Client: The target is phosphoglycolate phosphatase from Acidobacteriota: MRLVLFDIDGTLLSCGRQVGEMFLAALEEVYQRPCAIDGYSFAGKTDPQIVLDLLTAAGLERPAILERLPRMQQLYLGWLEERLDPERMRLLPGVREVLGRLASRRDLQLGLLTGNWRRGAMAKLGRFGLESHFPFGAFGDDGVDRPSLLPVALDRAERVSGRRFRAEETVIVGDSLLDVACGRAHGVPVLAVATGFTSGDALASGGASWVVENLLAAESLLSSHAA

My starting binder is a nanobody, numbered sequentially along its chain: EVQLVESGGGLVQTGDSLRLSCAASGSTFGILFTAWFRQAPGKQRELVARVFSSGITNYADFAKVRFTISRDTAKQTVYLQMSSLRPEDTAVYYCAVFEDAFLYWGQGTQVTVSS

A model of the two together, with the target as the first chain:
Amino acid sequence: MRLVLFDIDGTLLSCGRQVGEMFLAALEEVYQRPCAIDGYSFAGKTDPQIVLDLLTAAGLERPAILERLPRMQQLYLGWLEERLDPERMRLLPGVREVLGRLASRRDLQLGLLTGNWRRGAMAKLGRFGLESHFPFGAFGDDGVDRPSLLPVALDRAERVSGRRFRAEETVIVGDSLLDVACGRAHGVPVLAVATGFTSGDALASGGASWVVENLLAAESLLSSHAA
Amino acid sequence: EVQLVESGGGLVQTGDSLRLSCAASGSTFGILFTAWFRQAPGKQRELVARVFSSGITNYADFAKVRFTISRDTAKQTVYLQMSSLRPEDTAVYYCAVFEDAFLYWGQGTQVTVSS
Repeated sequence: MRLVLFDIDGTLLSCGRQVGEMFLAALEEVYQRPCAIDGYSFAGKTDPQIVLDLLTAAGLERPAILERLPRMQQLYLGWLEERLDPERMRLLPGVREVLGRLASRRDLQLGLLTGNWRRGAMAKLGRFGLESHFPFGAFGDDGVDRPSLLPVALDRAERVSGRRFRAEETVIVGDSLLDVACGRAHGVPVLAVATGFTSGDALASGGASWVVENLLAAESLLSSHAA
Repeated sequence: EVQLVESGGGLVQTGDSLRLSCAASGSTFGILFTAWFRQAPGKQRELVARVFSSGITNYADFAKVRFTISRDTAKQTVYLQMSSLRPEDTAVYYCAVFEDAFLYWGQGTQVTVSS
């Protein structure tokens, strides 16, 4: 049995610009500070890491940021649940078909490994009904630093499956260099999909175990390792 | 830690209405959403409707006009009101709850719509 942990944005789906717009608007409304994003990449970061990075750069100290974070989180997540426009979203190639096949396999355990707060993850996945494929996840609620999410995912996978997965029995499927770095920090192979903002060459140079164009191309690699 | 009991399924005729119920028990304070899914023979399970703890609802396109999801927070129960039923609505209907970090499923209730 093998554990397969999926990122969401750039791996399963794209929300376009609307999510970043809502995120920044919630930050500015709650903290009353403009946030400079020049040169800042959201890719692969947890939601709380993005908050800390942007507001520290805006001159706030960590305790002041954390004091108002629950208000920002509630505002952003409420907007996301209410306003996420399906016309500005798309599934990435092959996602619906491949997840449907993988979820029916008895030799695979699926889960989420995402920087999204869990309400945000569920709002995004829910627009396509994809949440039904994932019995559990690890989320931005579970840690600021993305590599810290993997031990949480392993503990929850054990609770769901009744067994502890080793690093060689686990694969991360993601689209960012931070997905690759997360796997490398724990000795977990990364199957990188070039469907986000990071090129296939950059993902390979960053140490991904496999790089494929999209999830349709990934399916056979997940099957062949199990065999 | 969450247990789900569906009820209200059965055999009905085209044009009939049914109300499905999903009663949740156990550790219910961390529920993010409750959803109804359905699975017809030979098909994948598909979303019908979902209600978040905030009260916000989402519907599949086929459900928007004929089905209504609602909840009774005092009873920890979520309902699916299905109207103008058609033979293509024949399926096992599943309640699902996302609580904390986990997805929980009921055992399903059969809805059969005869012509």

How does it sit?

Consultant: Every structure and effect here comes from a computed prediction, with nothing measured. The binder's CDR3 forms backbone hydrogen bonds with target Pro135 and Gly137, and its Phe102 rests against target Phe136, Arg156, Arg159 and Val160. Binder Phe33 and Phe98 meet target Met122, while binder Arg50 forms a salt bridge with target Glu131.

Client: The first round gives the binder histidine in place of Phe33 and glutamate in place of Asn58. Is it predicted to bind more strongly?

Consultant: No, far more weakly. His33 keeps target Met122 but loses target Glu131, and binder Asp100 loses its hydrogen bond to target Arg118. Glu58 gains a salt bridge with target Arg127, apparently too little to compensate, though the mutations' effects cannot be separated.

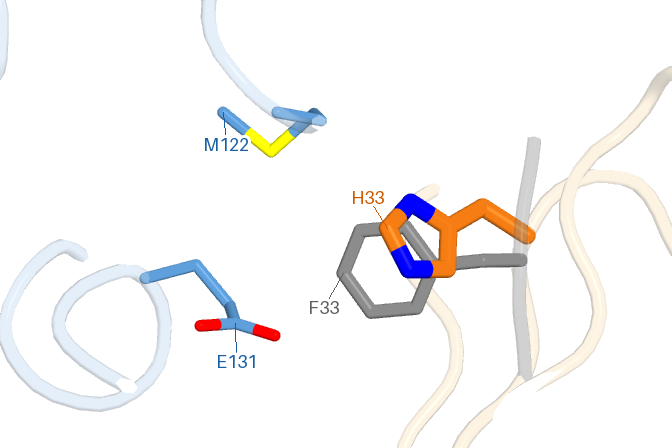
Histidine in place of Phe33 beside target Met122 and Glu131, with the old side chain gray, the new orange and the target blue. Throughout, dashed lines are the polar contacts of just the one model drawn; the text follows the consensus of the predictions, so the two can differ.

Client: Does histidine in place of Phe33 gain affinity alongside tyrosine in place of Phe98?

Consultant: No, predicted affinity falls. His33 again loses target Glu131, while Tyr98 trades target Phe139 for that glutamate. Reduced aromatic packing may be the cost in this setting.

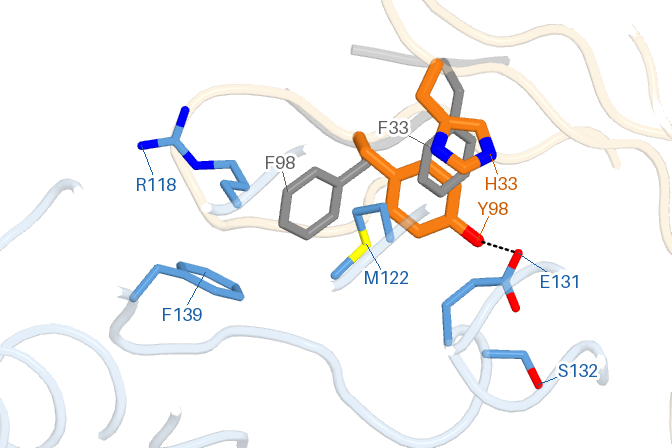
Tyrosine in place of Phe98 and histidine in place of Phe33, near target Met122, Glu131 and Phe139.

Client: Is binding tighter or looser with isoleucine in place of Leu32, glutamate in place of Asn58 and tyrosine in place of Phe98?

Consultant: Neither; predicted affinity is about the same, so the starting design remains the current lead. Ile32 adds contact with target Met122, Tyr98 preserves the old packing, and Glu58 only grazes the target. Small effects could be cancelling.

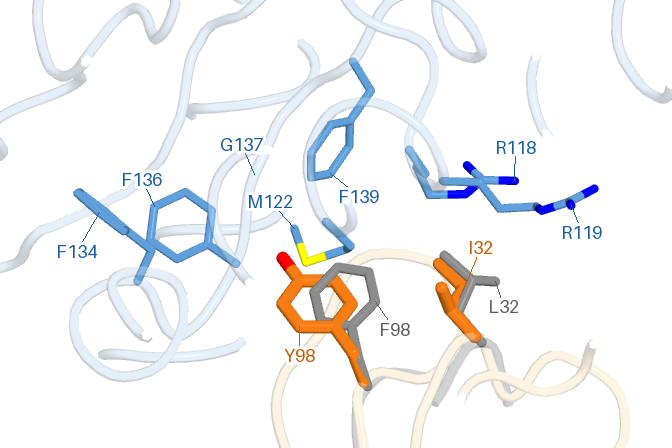
Tyrosine in place of Phe98 and isoleucine in place of Leu32, near target Arg118, Met122 and Phe139.

Client: Where does threonine in place of Ser54 stand?

Consultant: Level with the current lead in predicted binding. Serine's hydrogen bond to target Glu81 gives way to glancing contact with target Glu81 and Arg119, suggesting that bond contributes little.

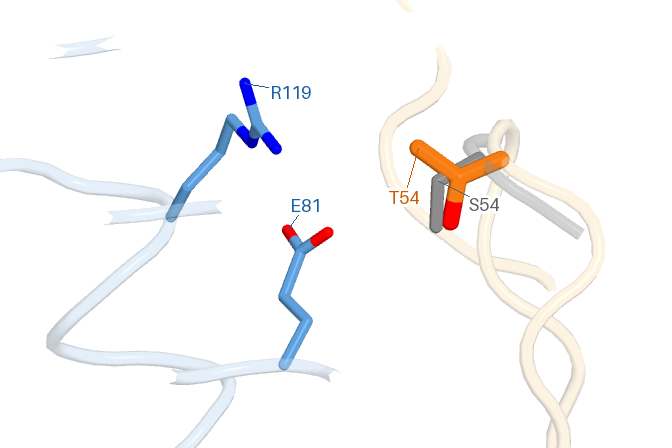
Threonine in place of Ser54, near target Glu81 and Arg119.

Client: Is stronger binding predicted with serine in place of Phe29, arginine in place of Glu99 and lysine in place of Phe102?

Consultant: No, much weaker, and no reliable pose emerges. Of the replaced residues, only Phe102 has steady target contacts. Lysine there would put positive charge beside target Arg156 and Arg159, a plausible cause that this round does not isolate.

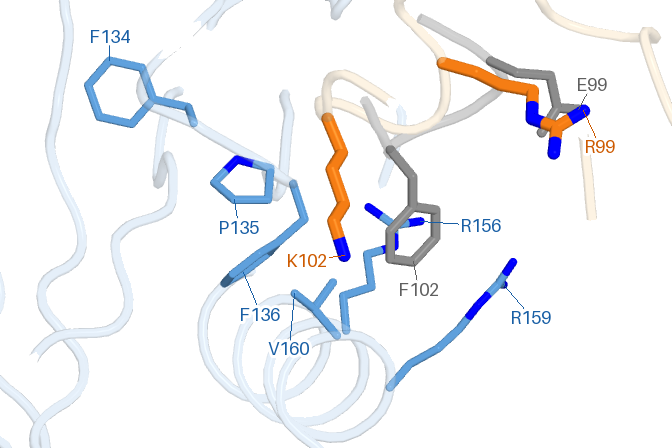
Lysine in place of Phe102 and arginine in place of Glu99, overlaid on the earlier pose with target Phe136, Arg156 and Arg159.

Client: Is isoleucine in place of Phe98 a gain-of-affinity mutation?

Consultant: No, computed affinity drops sharply. Ile98 keeps target Met122 but loses target Phe139, and binder Arg50 loses its salt bridge. An aromatic ring seems to span this site better than a shorter, branched side chain.

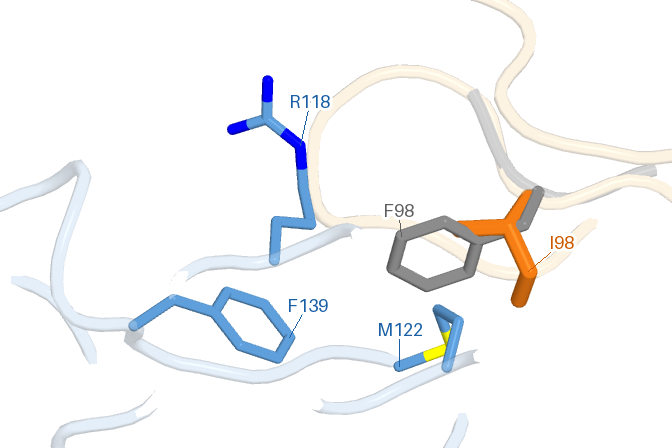
Isoleucine in place of Phe98, near target Arg118, Met122 and Phe139.

Client: Tighter or looser with tyrosine in place of Ser54 and glutamate in place of Asp100?

Consultant: Looser, as modelled. Tyr54 leans on target Glu81 without serine's hydrogen bond, and binder Phe52 loses contact with that glutamate. Glu100 retains the backbone hydrogen bond to target Arg118. Crowding by tyrosine is possible, but either mutation could be responsible.

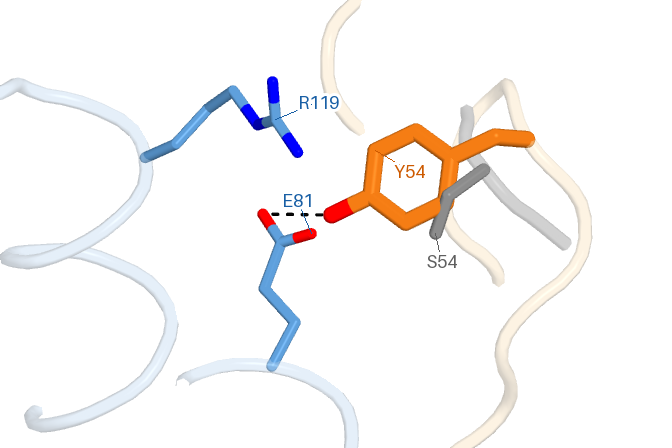
Tyrosine in place of Ser54, near target Glu81 and Arg119.

Client: Where does tryptophan in place of Leu32, with threonine in place of Phe102, stand?

Consultant: Far behind the current lead in predicted binding, with its placement uncertain. Tryptophan may be too bulky where leucine meets target Arg118 and Arg119, and threonine is probably too small to cover Phe102's patch.

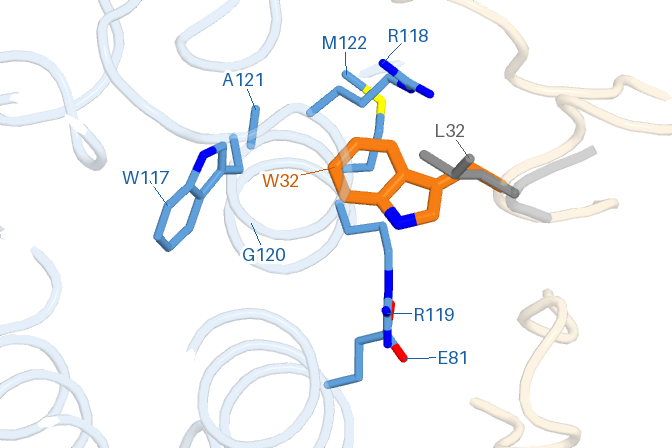
Tryptophan in place of Leu32, overlaid on the earlier pose near target Arg118, Arg119 and Met122.

Client: Is stronger binding expected with serine in place of Arg50, tyrosine in place of Ile56 and isoleucine in place of Ala101?

Consultant: No, far weaker. Ser50 offers target Glu131 a hydrogen bond instead of a salt bridge. Tyr56 leaves target Glu81 and Glu82 for target Gly126 and Arg127, and Ile101 loses the backbone bond to target Gly137, perhaps through added bulk. Any of these could contribute.

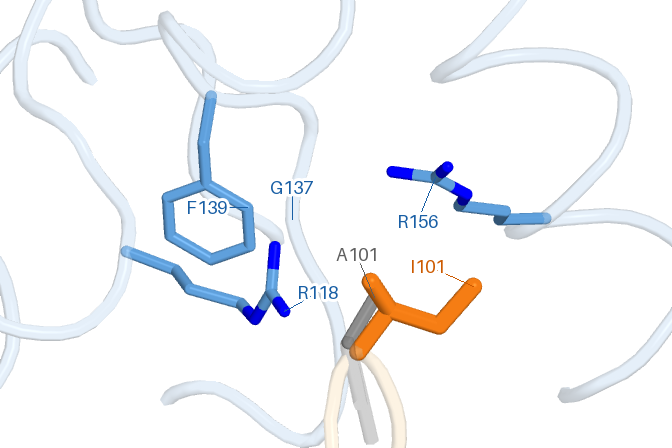
Isoleucine in place of Ala101, near target Gly137, Phe139 and Arg156.

Client: Does alanine in place of Arg50, alone, improve affinity?

Consultant: No, predicted affinity falls greatly, leaving no trustworthy pose. Alanine cannot reproduce arginine's salt bridge to target Glu131 or its hydrogen bond to the target Met122 backbone, so that long polar side chain looks like an anchor.

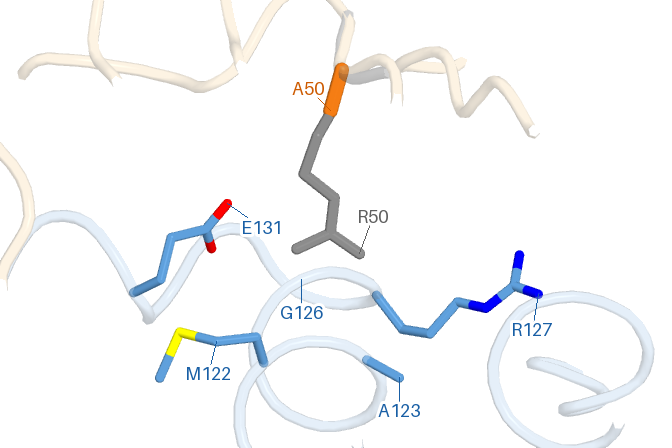
Alanine in place of Arg50, overlaid on the earlier pose near target Met122, Gly126 and Glu131.

Client: Do aspartate in place of Phe52 and methionine in place of Phe102 tighten or loosen binding?

Consultant: They loosen it greatly in the prediction, and the pose is unresolved. Aspartate would bring negative charge to where Phe52 touches target Glu81 and Ala123, while methionine lacks Phe102's flat ring. Repulsion, poorer packing or both may be at work.

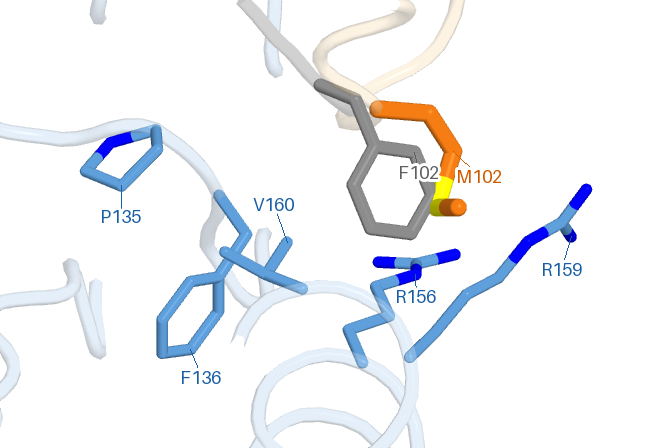
Methionine in place of Phe102, with target Phe136, Arg156, Arg159 and Val160.

Client: Where does valine in place of Phe52, with glutamate in place of Asn58, stand?

Consultant: Ahead in predicted binding, so this becomes the current lead. Val52 keeps target Glu81 but gives up target Ala123. Glu58 turns a faint contact with target Arg127 into a salt bridge, and binder Leu47 reaches target Gly129. The charge pair plausibly helps, but it also forms in the unsuccessful first round, so it guarantees nothing.

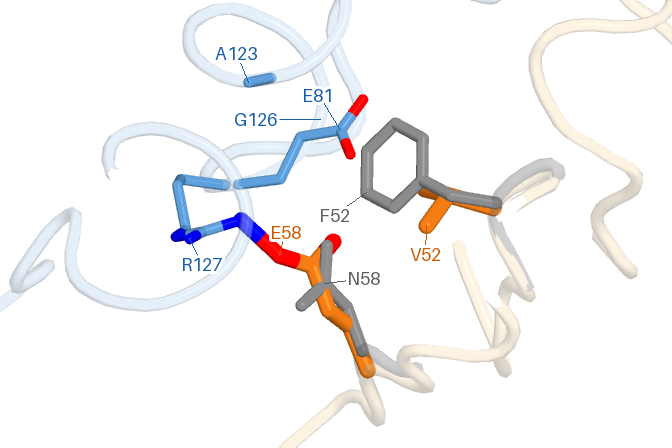
Valine in place of Phe52 and glutamate in place of Asn58, near target Glu81, Ala123 and Arg127.

Client: On that background, does isoleucine in place of Leu32 gain affinity?

Consultant: Yes, predicted affinity improves, and the mutation is carried forward. Ile32 keeps target Arg118 and Arg119 and adds target Met122, although binder Leu47 loses its new contact. Isoleucine's branching probably fits better against the hydrophobic methionine. The same contact brings no net gain in the third round, among different mutations.

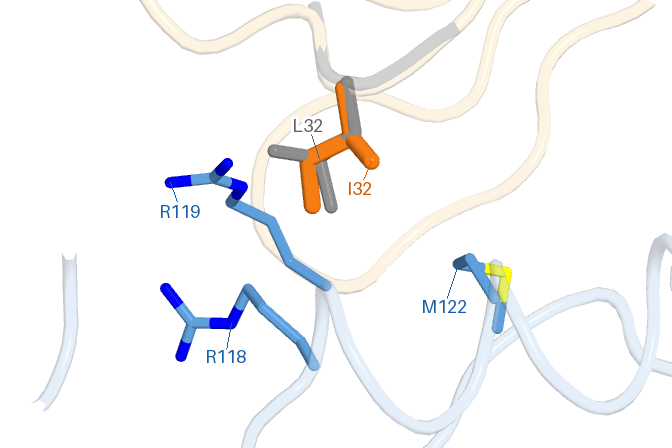
Isoleucine in place of Leu32, near target Arg118, Arg119 and Met122.

Client: Tighter or looser with aspartate in place of Gly30, histidine in place of Phe33 and tyrosine in place of Phe98?

Consultant: Neither; computed affinity roughly matches the current lead, which stays. Asp30 gains a salt bridge with target Arg118, His33 a hydrogen bond to target Glu131, and Tyr98 one to the target Phe134 backbone. Losing binder Arg50's salt bridge and the ring contact with target Phe139 may offset these.

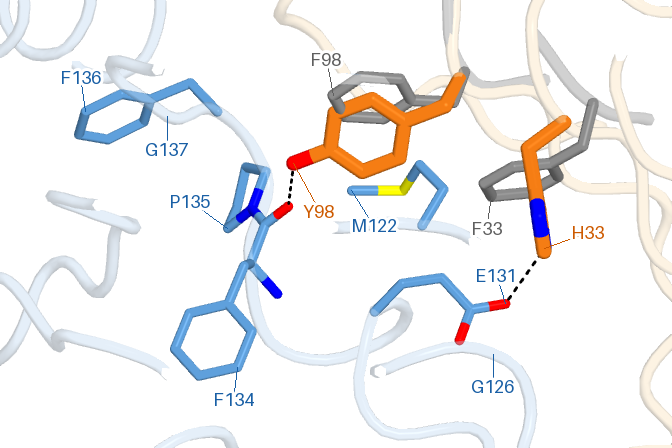
Tyrosine in place of Phe98 and histidine in place of Phe33, near target Met122, Glu131 and Phe134.

Client: Where does aspartate in place of Phe29 stand, again with histidine in place of Phe33 and tyrosine in place of Phe98?

Consultant: Ahead of the current lead in predicted binding, and all three are kept. Both new rings retain target Met122. His33 hydrogen-bonds to target Glu131, and Tyr98 to the backbone of target Phe134 and Phe136. Binder Ala101 and Leu103 gain packing, though binder Arg50 again loses its salt bridge. Better satisfied polar groups may help, but neither Phe29 nor Asp29 steadily touches the target, so contacts leave that mutation's role unexplained.

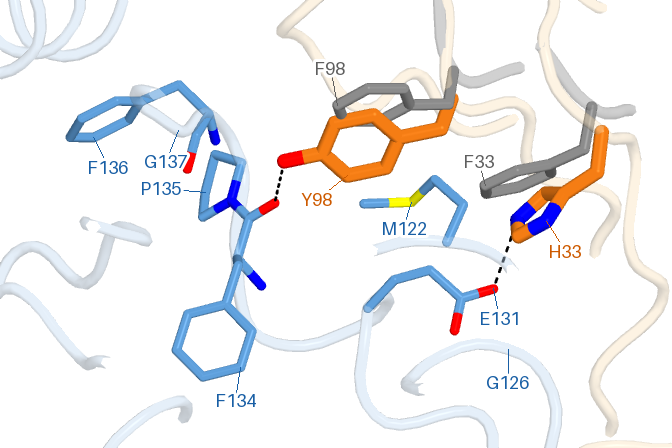
Tyrosine in place of Phe98 and histidine in place of Phe33, near target Glu131, Phe134 and Phe136.

Client: Which design is best overall?

Consultant: That one, carrying Asp29, Ile32, His33, Val52, Glu58 and Tyr98. It is predicted to bind far better than the start, with a confidently modelled interface: EVQLVESGGGLVQTGDSLRLSCAASGSTDGIIHTAWFRQAPGKQRELVARVVSSGITEYADFAKVRFTISRDTAKQTVYLQMSSLRPEDTAVYYCAVYEDAFLYWGQGTQVTVSS

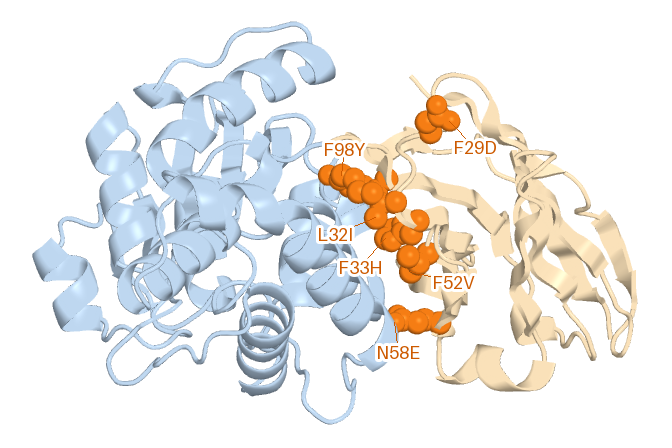
The final complex, with the target pale blue, the binder pale orange and side chains differing from the start as orange spheres.

Client: What does this target want from a binder?

Consultant: The predictions favor surrounding target Met122 with isoleucine at binder position 32 and rings at 33 and 98. Histidine and tyrosine can add hydrogen bonds there, but context matters: the pair sets the starting design back and comes out ahead only alongside Asp29, Ile32, Val52 and Glu58.

They also favor keeping binder Arg50, which ends up bonded to the target Gly126 backbone, and binder Phe102 against target Phe136 and the nearby arginines. Binder Ala101 and Leu103 supply backbone pairing with target Gly137 and Pro135. Valine at binder 52 works together with glutamate at 58, facing target Arg127, and binder 54 tolerates serine or threonine.

The clearest things to avoid are shortening binder Arg50 and removing the ring at 98. Replacing binder Phe102, adding bulk at 32, 54 or 101, and putting an acid at 52 also look unfavorable in the predictions, though only from combined mutations.